Tuning a minibinder against an archaeal epimerase/dehydratase

The target was an NAD-dependent epimerase/dehydratase family protein from Thermoprotei: MWAKQSKAYVGVIIEFIKRVSRGEPLIIFGDGNQTRDFVYVDDVVKAMINALRNEKAYGIYNIGSGKATTINELAMAILKIMNREDLKPIHMPPRPGDIKHSVADISKARKELGYNPTTTIEKGIKDIINKLYR

The starting binder had 70 residues: DDDEFLAPDAYAPFPSSGTLTLVVKPGEVEIYYGGERAEVEIKDDEIDEDELKRIVRRALRELMRKVFSQ

Predicted structure:
């Protein structure tokens, strides 16, 4: 049971985009007020390059956007970008074990690696849509 | 190939409690999520950035499948 619920959050941005493109309502587990930290791969790559080029960098660094985004905010951003605000999301019962609040503390990476994630979730969503459809 | 069209964003930790982290040593960087290591290790800072993006996107996608298919 739990394994299938785990897959609901892997690729949630891609899953939402695909559902909207098919005219299907987004499915949100719980009230949608749970938060996640969505980091774009380009910013992760920048962090890796900065770490490789800093001879003094050593240790373990949390990497993320450092911003909390609710699942509701994610859903609305995707619907707005794809011009499908007419598709009302469906809420399903919350999944057991869902983390309420999850945001990376990136202060060490900012300070020691010069890590500065610049990709907003909206820009990242637009970039993904362009790669999927044009 | 590499399906860059479907390369996912790196995501915040899933309910199984994990974070995306870099483990950094001199000249070497590894990526972890929830205690699992991506099948990528970057050691040479002469790597072309576009090639690195492709490699990292593929490795992160595979890592997420591994972590969340269990």
């Amino acid at each position: 049971m739990w394994a299938k619920q785990s897959k609901a959050y892997v690729g949630v941005i891609i899953e939402f985009i695909k559902r909207v493109s098919r005219g299907e309502p987004l499915i949100i587990f719980g009230d949608g007020n749970q938060t996640r930290d969505f980091v774009y791969v380009d910013d992760v790559v920048k962090a890796m390059i900065n770490a490789l080029r800093n001879e003094k960098a050593y240790g373990i660094y949390n990497i993320g956007s450092g911003k909390a985004t609710t699942i509701n905010e994610l859903a609305m951003a995707i619907l707005k970008i794809m011009n499908r605000e007419d598709l009302k999301p469906i809420h399903m019962p919350p999944r057991p074990g869902d983390i309420k609040h999850s945001v990376a503390d990136i202060s060490k990476a900012r300070k020691e690696l010069g890590y500065n994630p610049t990709t907003t979730i909206e820009k990242g969503i637009k970039d993904i849509i362009n790669k999927l459809y044009r | 190939d590499d399906d860059e069209f479907l390369a996912p964003d790196a995501y915040a930790p899933f309910p199984s409690s994990g974070t995306l982290t870099l483990v950094v040593k001199p000249g070497e960087v590894e990526i972890y999520y929830g205690g699992e290591r991506a099948e990528v290790e970057i050691k040479d800072d002469e790597i072309d950035e576009d090639e690195l993006k492709r490699i990292v996107r593929r490795a992160l996608r595979e890592l997420m499948r591994k972590v969340f298919s269990q």

The site centered on a target helix presenting nonpolar Val41, Val44, Val45, Met48 and Leu52, with charged Asp42 and Arg53 near its ends. Nearby, the target offered backbone hydrogen bonds around Val39 and Tyr61. All structures and binding effects described here, however plausible, were computed and not measured. Each mutant was made from, and compared with, the best design so far.

The first mutant was D9L+I31L. Binder loop residue Asp9 had no lasting contact, while Ile31, on a strand, rested against target Met48. The pair was predicted to be harmless but no gain, and was not kept. Leu9 only grazed target Val39, and Leu31 added target Val44, apparently too little burial to matter.

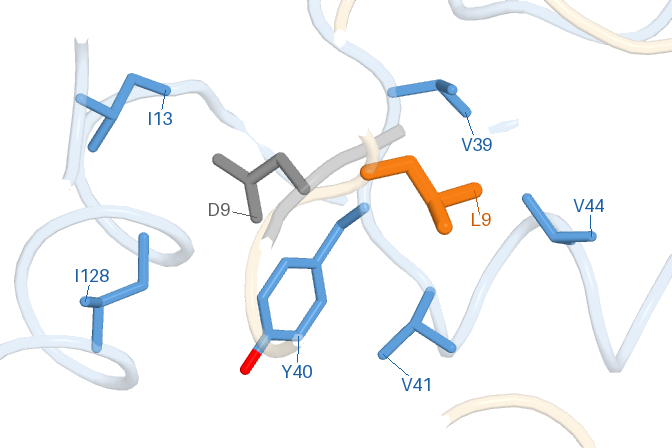
D9L, with the old side chain gray, the new one orange and target residues, including Val39 and Val41, blue. The close-ups each come from a single predicted structure, whose polar contacts are dashed; some don't hold up in repeat predictions, and the text doesn't count them.

Y11W enlarged a binder loop residue that lay against target Ile13 and Phe38. It was predicted to be harmless, and the starting design stayed. In a shifted pose, tryptophan also reached target Val39, Tyr40, Ile121, Gly124 and Ile128, so wider contact alone did not ensure improvement.

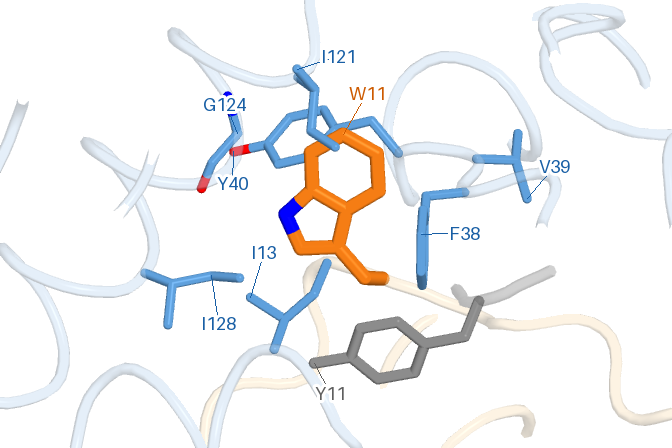
Y11W among target Ile13, Phe38, Tyr40 and Ile128.

P15A replaced a binder loop proline that only brushed target Ile99. Predicted to be helpful, it became the best design so far. Ala15 formed a backbone hydrogen bond with target Val39, and the repositioned binder engaged target Arg53 through Ile47 and Glu49. Proline has a constrained backbone with no amide hydrogen, so removing it probably let this segment pair with the target strand.

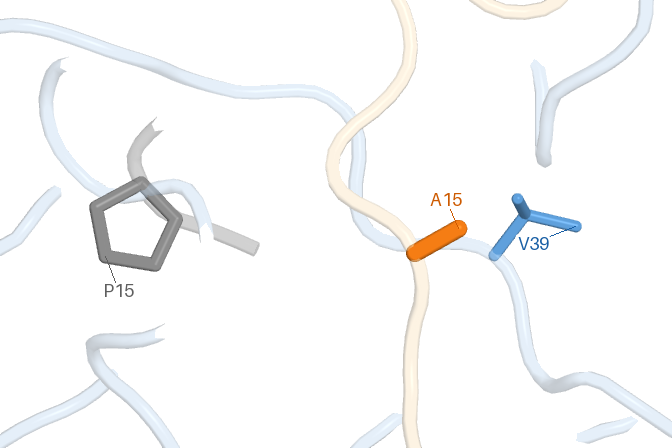
P15A beside target Val39.

L60Q changed a leucine in the binder's second helix that touched target Val41 and Val44. The substitution was predicted to be harmful. Glutamine held no stable contact, and the binder's bonds to target Arg53 were lost. A polar amide likely suited this greasy surface poorly.

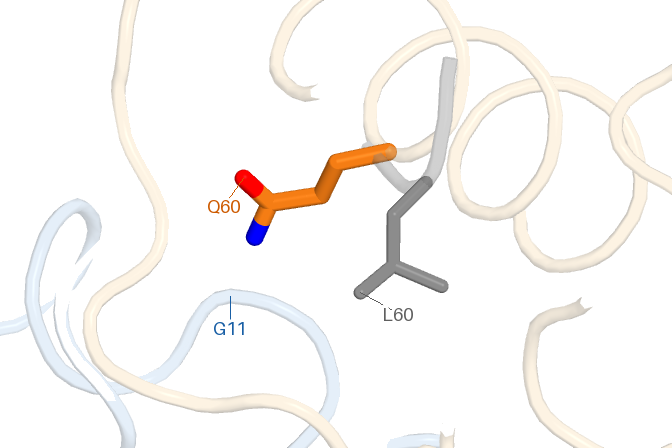
L60Q, shown with target Gly11.

Binder Leu22, on the second strand, sat against target Ala47, Met48 and Ile63 and paired its backbone with target Tyr61. L22Y was predicted to be harmful. Tyrosine kept those contacts and added a hydrogen bond to the backbone of target Val44, but binder Glu49 lost its salt bridge. The larger ring may have fitted only by displacing the binder.

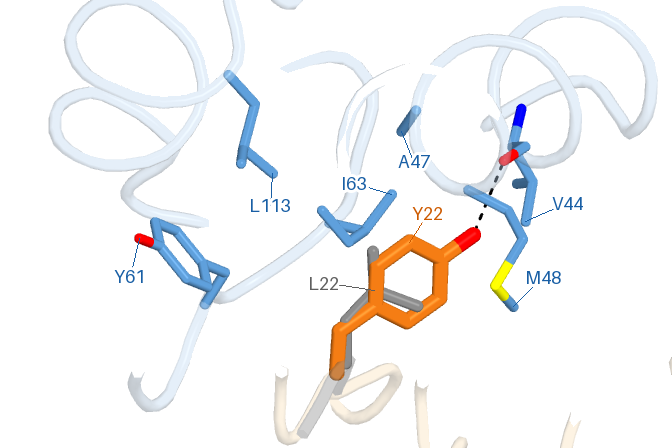
L22Y among target Val44, Ala47, Met48 and Ile63.

F5W altered a residue of the binder's first helix that leaned on target Leu132 and Tyr133. It was predicted to be harmful. Tryptophan met target Lys18 and Leu132, while bonds to target Arg53 disappeared. Accommodating the extra bulk perhaps moved the binder at the expense of other contacts.

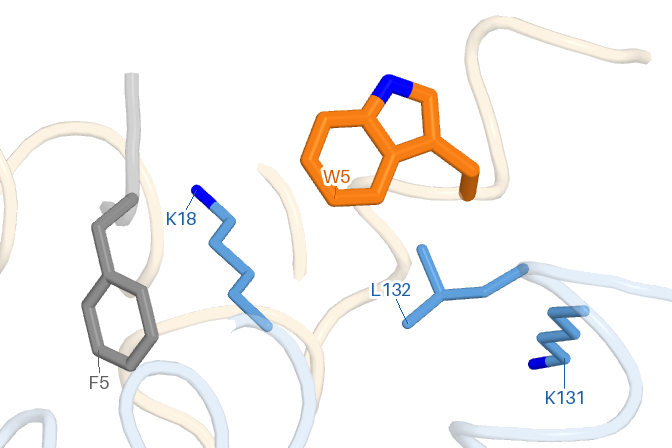
F5W near target Lys18, Lys131 and Leu132.

Neighboring binder Leu6 had no regular partner on the target. L6F was predicted to be harmful. Phe6 made a backbone hydrogen bond with target Val39, but binder Phe5 left target Leu132, suggesting an unfavorable rearrangement of the binder's N-terminal region.

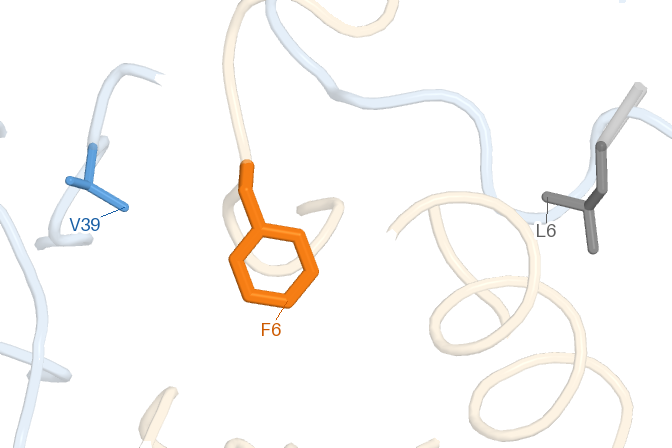
L6F beside target Val39.

L22I+Y33M+L60T changed binder Leu22, seated by target Ala47 and Met48; binder Tyr33, which skimmed target Val10; and binder Leu60, on target Val41 and Val44. The combination was predicted to be harmful. Ile22 kept its backbone bond but lost target Ala47 and Met48, Met33 remained marginal, and Thr60 had no steady contact. Losing either leucine could have been responsible.

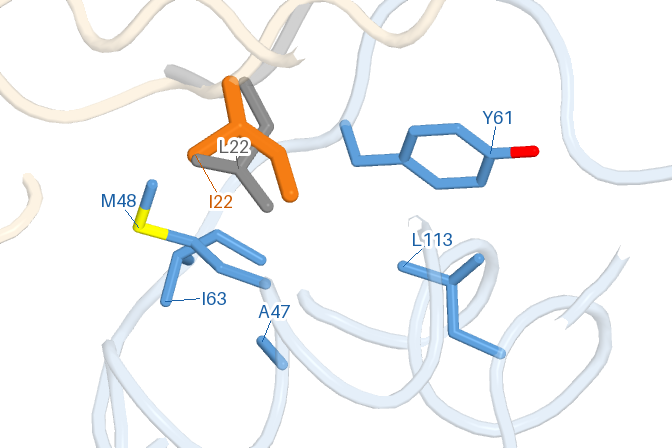
L22I with target Ala47, Met48, Tyr61 and Ile63.

In P13F+S17N, the original binder residues made backbone hydrogen bonds, Pro13 from the first strand to target Val41 and Ser17 from a loop to target Asp37. This mutant was predicted to be helpful and was carried forward. Phe13 entered a largely nonpolar pocket including target Ile13, Phe38, Ile121, Ile125 and Ile128, and Asn17 bonded to the backbone of target Ser6. Binder Ala12 and Phe14 now paired with target Val41 and Val39. Ring burial and strand pairing were plausible causes, though neither substitution was tested alone.

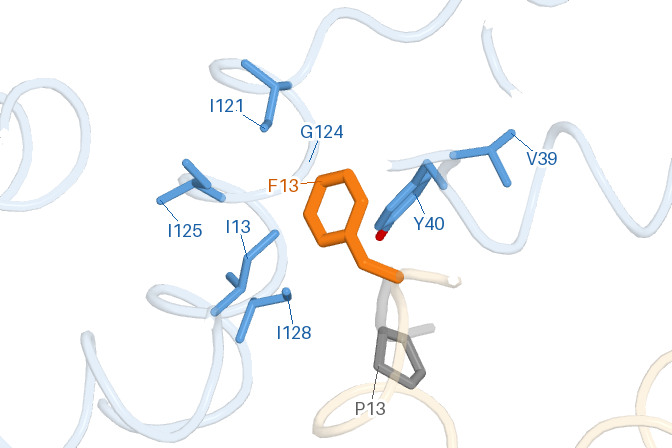
P13F among target Ile13, Ile121, Ile125 and Ile128.

G27R+L60Q replaced binder loop residue Gly27, at the fringe of target Leu52, and binder Leu60, now against target Val44, Val45 and Met48. It was predicted to be very harmful. Arg27 stayed peripheral, Gln60 lost the packing, and hydrogen bonds to target Lys7 and Arg53 vanished. The earlier result for L60Q alone made glutamine the likelier cause.

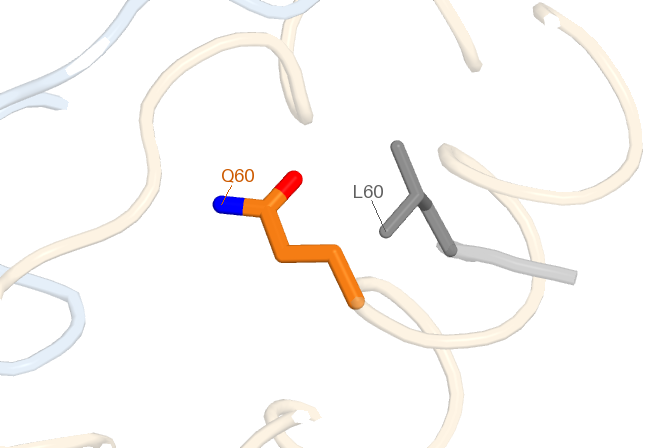
L60Q, with no target residue near enough to draw.

Y11L swapped a binder tyrosine that by now touched target Ile14. The substitution was predicted to be strongly harmful. Leucine kept that contact, yet binder Phe14 lost its backbone bond to target Val39. The residue's own contacts did not explain this; an aromatic ring, which tryptophan had preserved earlier, may have helped position the adjoining strand.

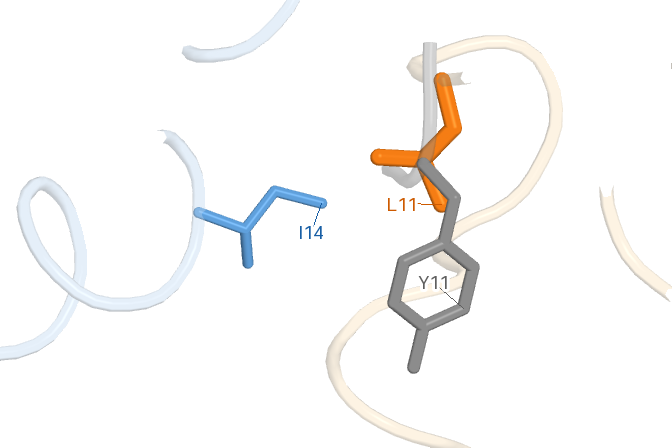
Y11L beside target Ile14.

A12V+T21S involved binder Ala12, which touched target Tyr40, Val41 and Ile128, and binder Thr21, in faint contact with target Ile60 through Asn62. The pair was predicted to be harmful. Ser21 remained marginal, while Val12 took over target Ile13 and Phe38 from binder Phe13. The strand seemed to have slipped, possibly because valine competed for the pocket.

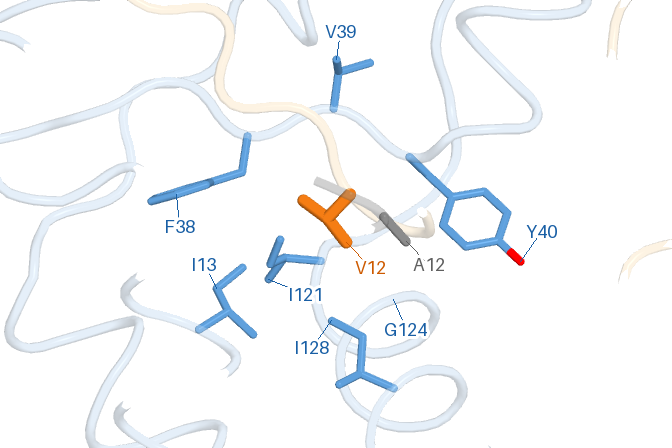
A12V among target Ile13, Phe38, Ile121 and Gly124.

L52R put a charge in the binder's second helix, where leucine touched target Ile49 and Arg53. It was predicted to be harmless but was not adopted. Arginine still lay on target Ile49, presumably through its long aliphatic stem. Repulsion from target Arg53 may have been offset by that residue's restored salt bridge with binder Glu49.

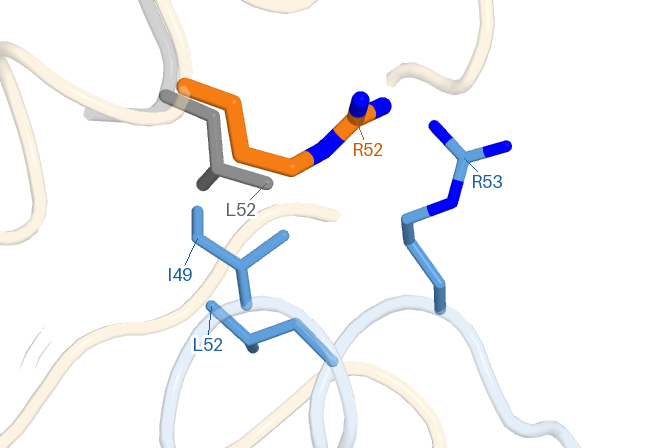
L52R near target Ile49, Leu52 and Arg53.

F5Y+L6E+A12G changed binder Phe5, then without a steady partner; binder Leu6, on target Lys131; and binder Ala12, paired with target Val41. Together they were predicted to be harmless, and were not kept. Tyr5 and Glu6 made no lasting contact, and Gly12 kept only the backbone bond, suggesting that the backbone mattered more there than the methyl group.

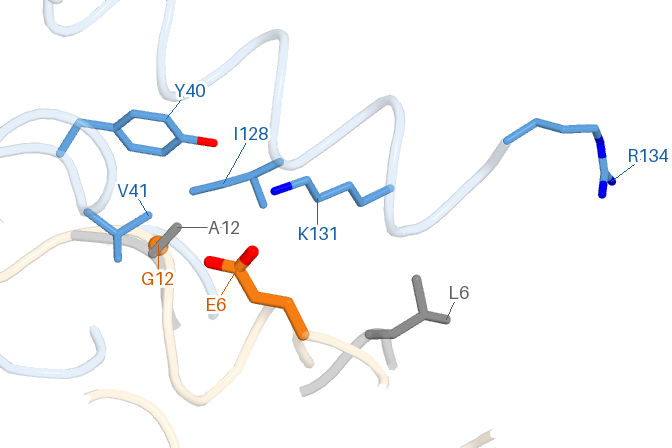
A12G and L6E with target Tyr40, Val41, Ile128 and Lys131.

A10L+A12L+L52I altered binder Ala10, which brushed target Ile14 and Leu132; binder Ala12, bonded to target Val41; and binder Leu52, on target Ile49 and Arg53. This mutant was predicted to be harmful. Leu10 and Leu12 made only glancing contacts, Ile52 kept just target Ile49, and binder Phe13 lost part of its pocket. As with valine, bulk at position 12 may have disturbed the strand, though neither case isolated it.

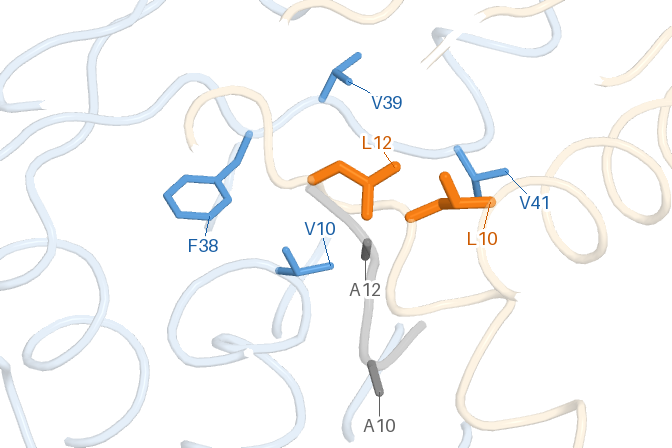
A12L and A10L with target Val10, Phe38, Val39 and Val41.

L22N+G35I replaced binder Leu22, nestled against target Ala47, Met48 and Ile63, and binder Gly35, a loop residue without stable contact. It was predicted to be severely harmful. Asn22 touched only target Ile60 and lost the backbone bond to target Tyr61, while Ile35 found no partner. A polar group on this nonpolar patch was the probable cause, although losing glycine could also have strained the loop.

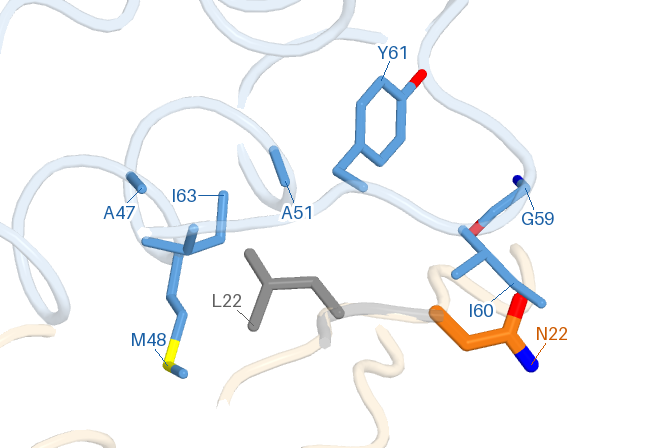
L22N near target Ala47, Met48, Ile60 and Tyr61.

P8A+F14D+E49D changed binder Pro8, which lacked steady contact; binder Phe14, on target Val39, Val41 and Val44; and binder Glu49, which scarcely reached target Arg53. The set was predicted to be helpful and became the best design so far. Ala8 met target Lys131, Asp14 lay against target Tyr9, Arg36 and Phe38, and Asp49 formed a salt bridge with target Arg53. The strand changed register, with binder Phe13 leaving its pocket for Phe14's former place, and the first helix docked by target Ile14, Lys18 and Leu132. Acids near arginines and the docked helix probably contributed, but no single substitution could be credited.

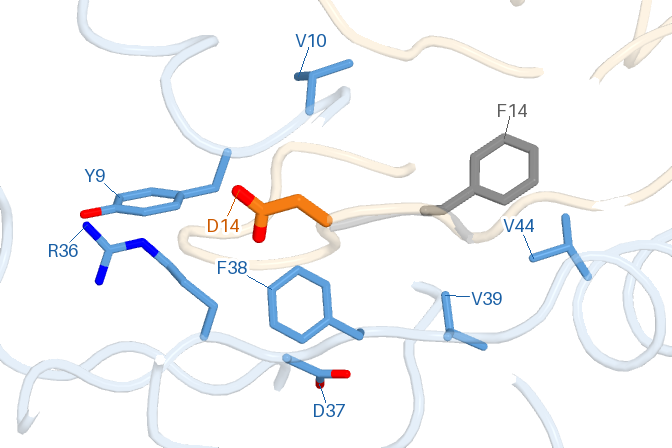
F14D with target Tyr9, Arg36, Phe38 and Val39.

G18I+R57I replaced binder loop residue Gly18, which grazed target Asn62, and binder Arg57, which formed a salt bridge with target Asp42 and touched target Val45. The pair was predicted to be very harmful. Ile18 reached target Lys7, but Ile57 lost the bridge, and the first helix lost contacts. The missing charge, a stiffer loop or both could have been responsible.

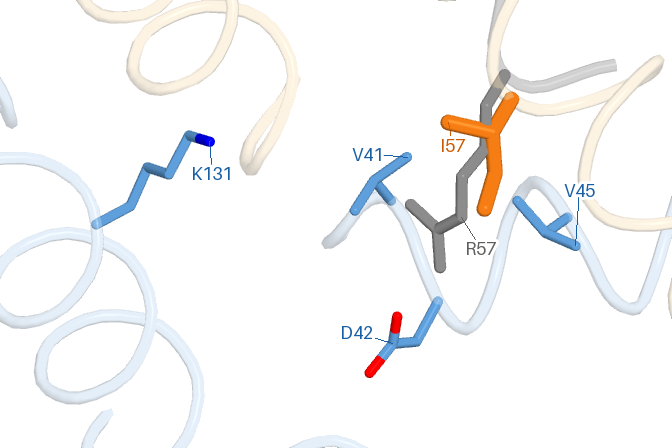
R57I near target Val41, Asp42, Val45 and Lys131.

The best design overall carried P8A+P13F+F14D+P15A+S17N+E49D and was predicted to be far better than the start, with a confidently modelled interface: DDDEFLAADAYAFDASNGTLTLVVKPGEVEIYYGGERAEVEIKDDEIDDDELKRIVRRALRELMRKVFSQ

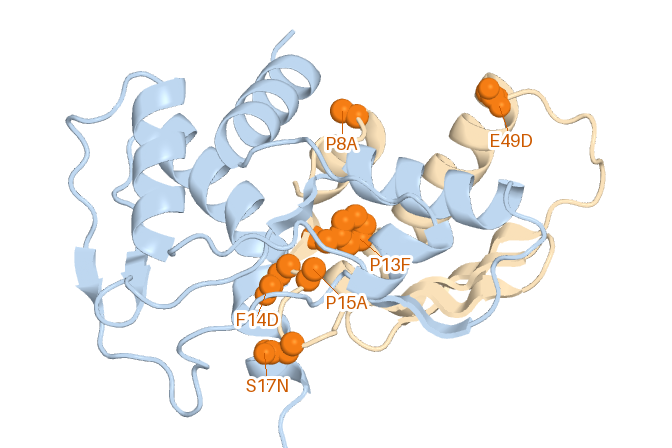
The final complex, with the target pale blue, the binder pale orange and the changed side chains as orange spheres.

Overall, the predictions favored a binder that paired its backbone with two stretches of the target. Binder Tyr11, Phe13 and Ala15 bonded to target Val41, Val39 and Asp37, while binder Leu20, Leu22 and Val24 bonded to target Ile63, Tyr61 and Gly59. Leucines at binder positions 22 and 60 suited the nonpolar surface around target Met48, and aromatic rings suited positions 5, 11 and 13, with Phe5 lying against target Ile14, Ile17 and Leu132. Around this core, the favored design matched charges, placing binder Asp14 near target Arg36, binder Asp49 on target Arg53 and binder Arg57 on target Asp42.

The predictions disfavored proline at binder position 15, glutamine at 60, tyrosine at 22, tryptophan at 5 and leucine at 11. Less certainly, because the substitutions came in groups, they argued against isoleucine or asparagine at 22, threonine at 60, bulk at 12 and loss of Arg57. Added contacts at one residue were a poor guide unless the strand pairing and the rest of the interface held together.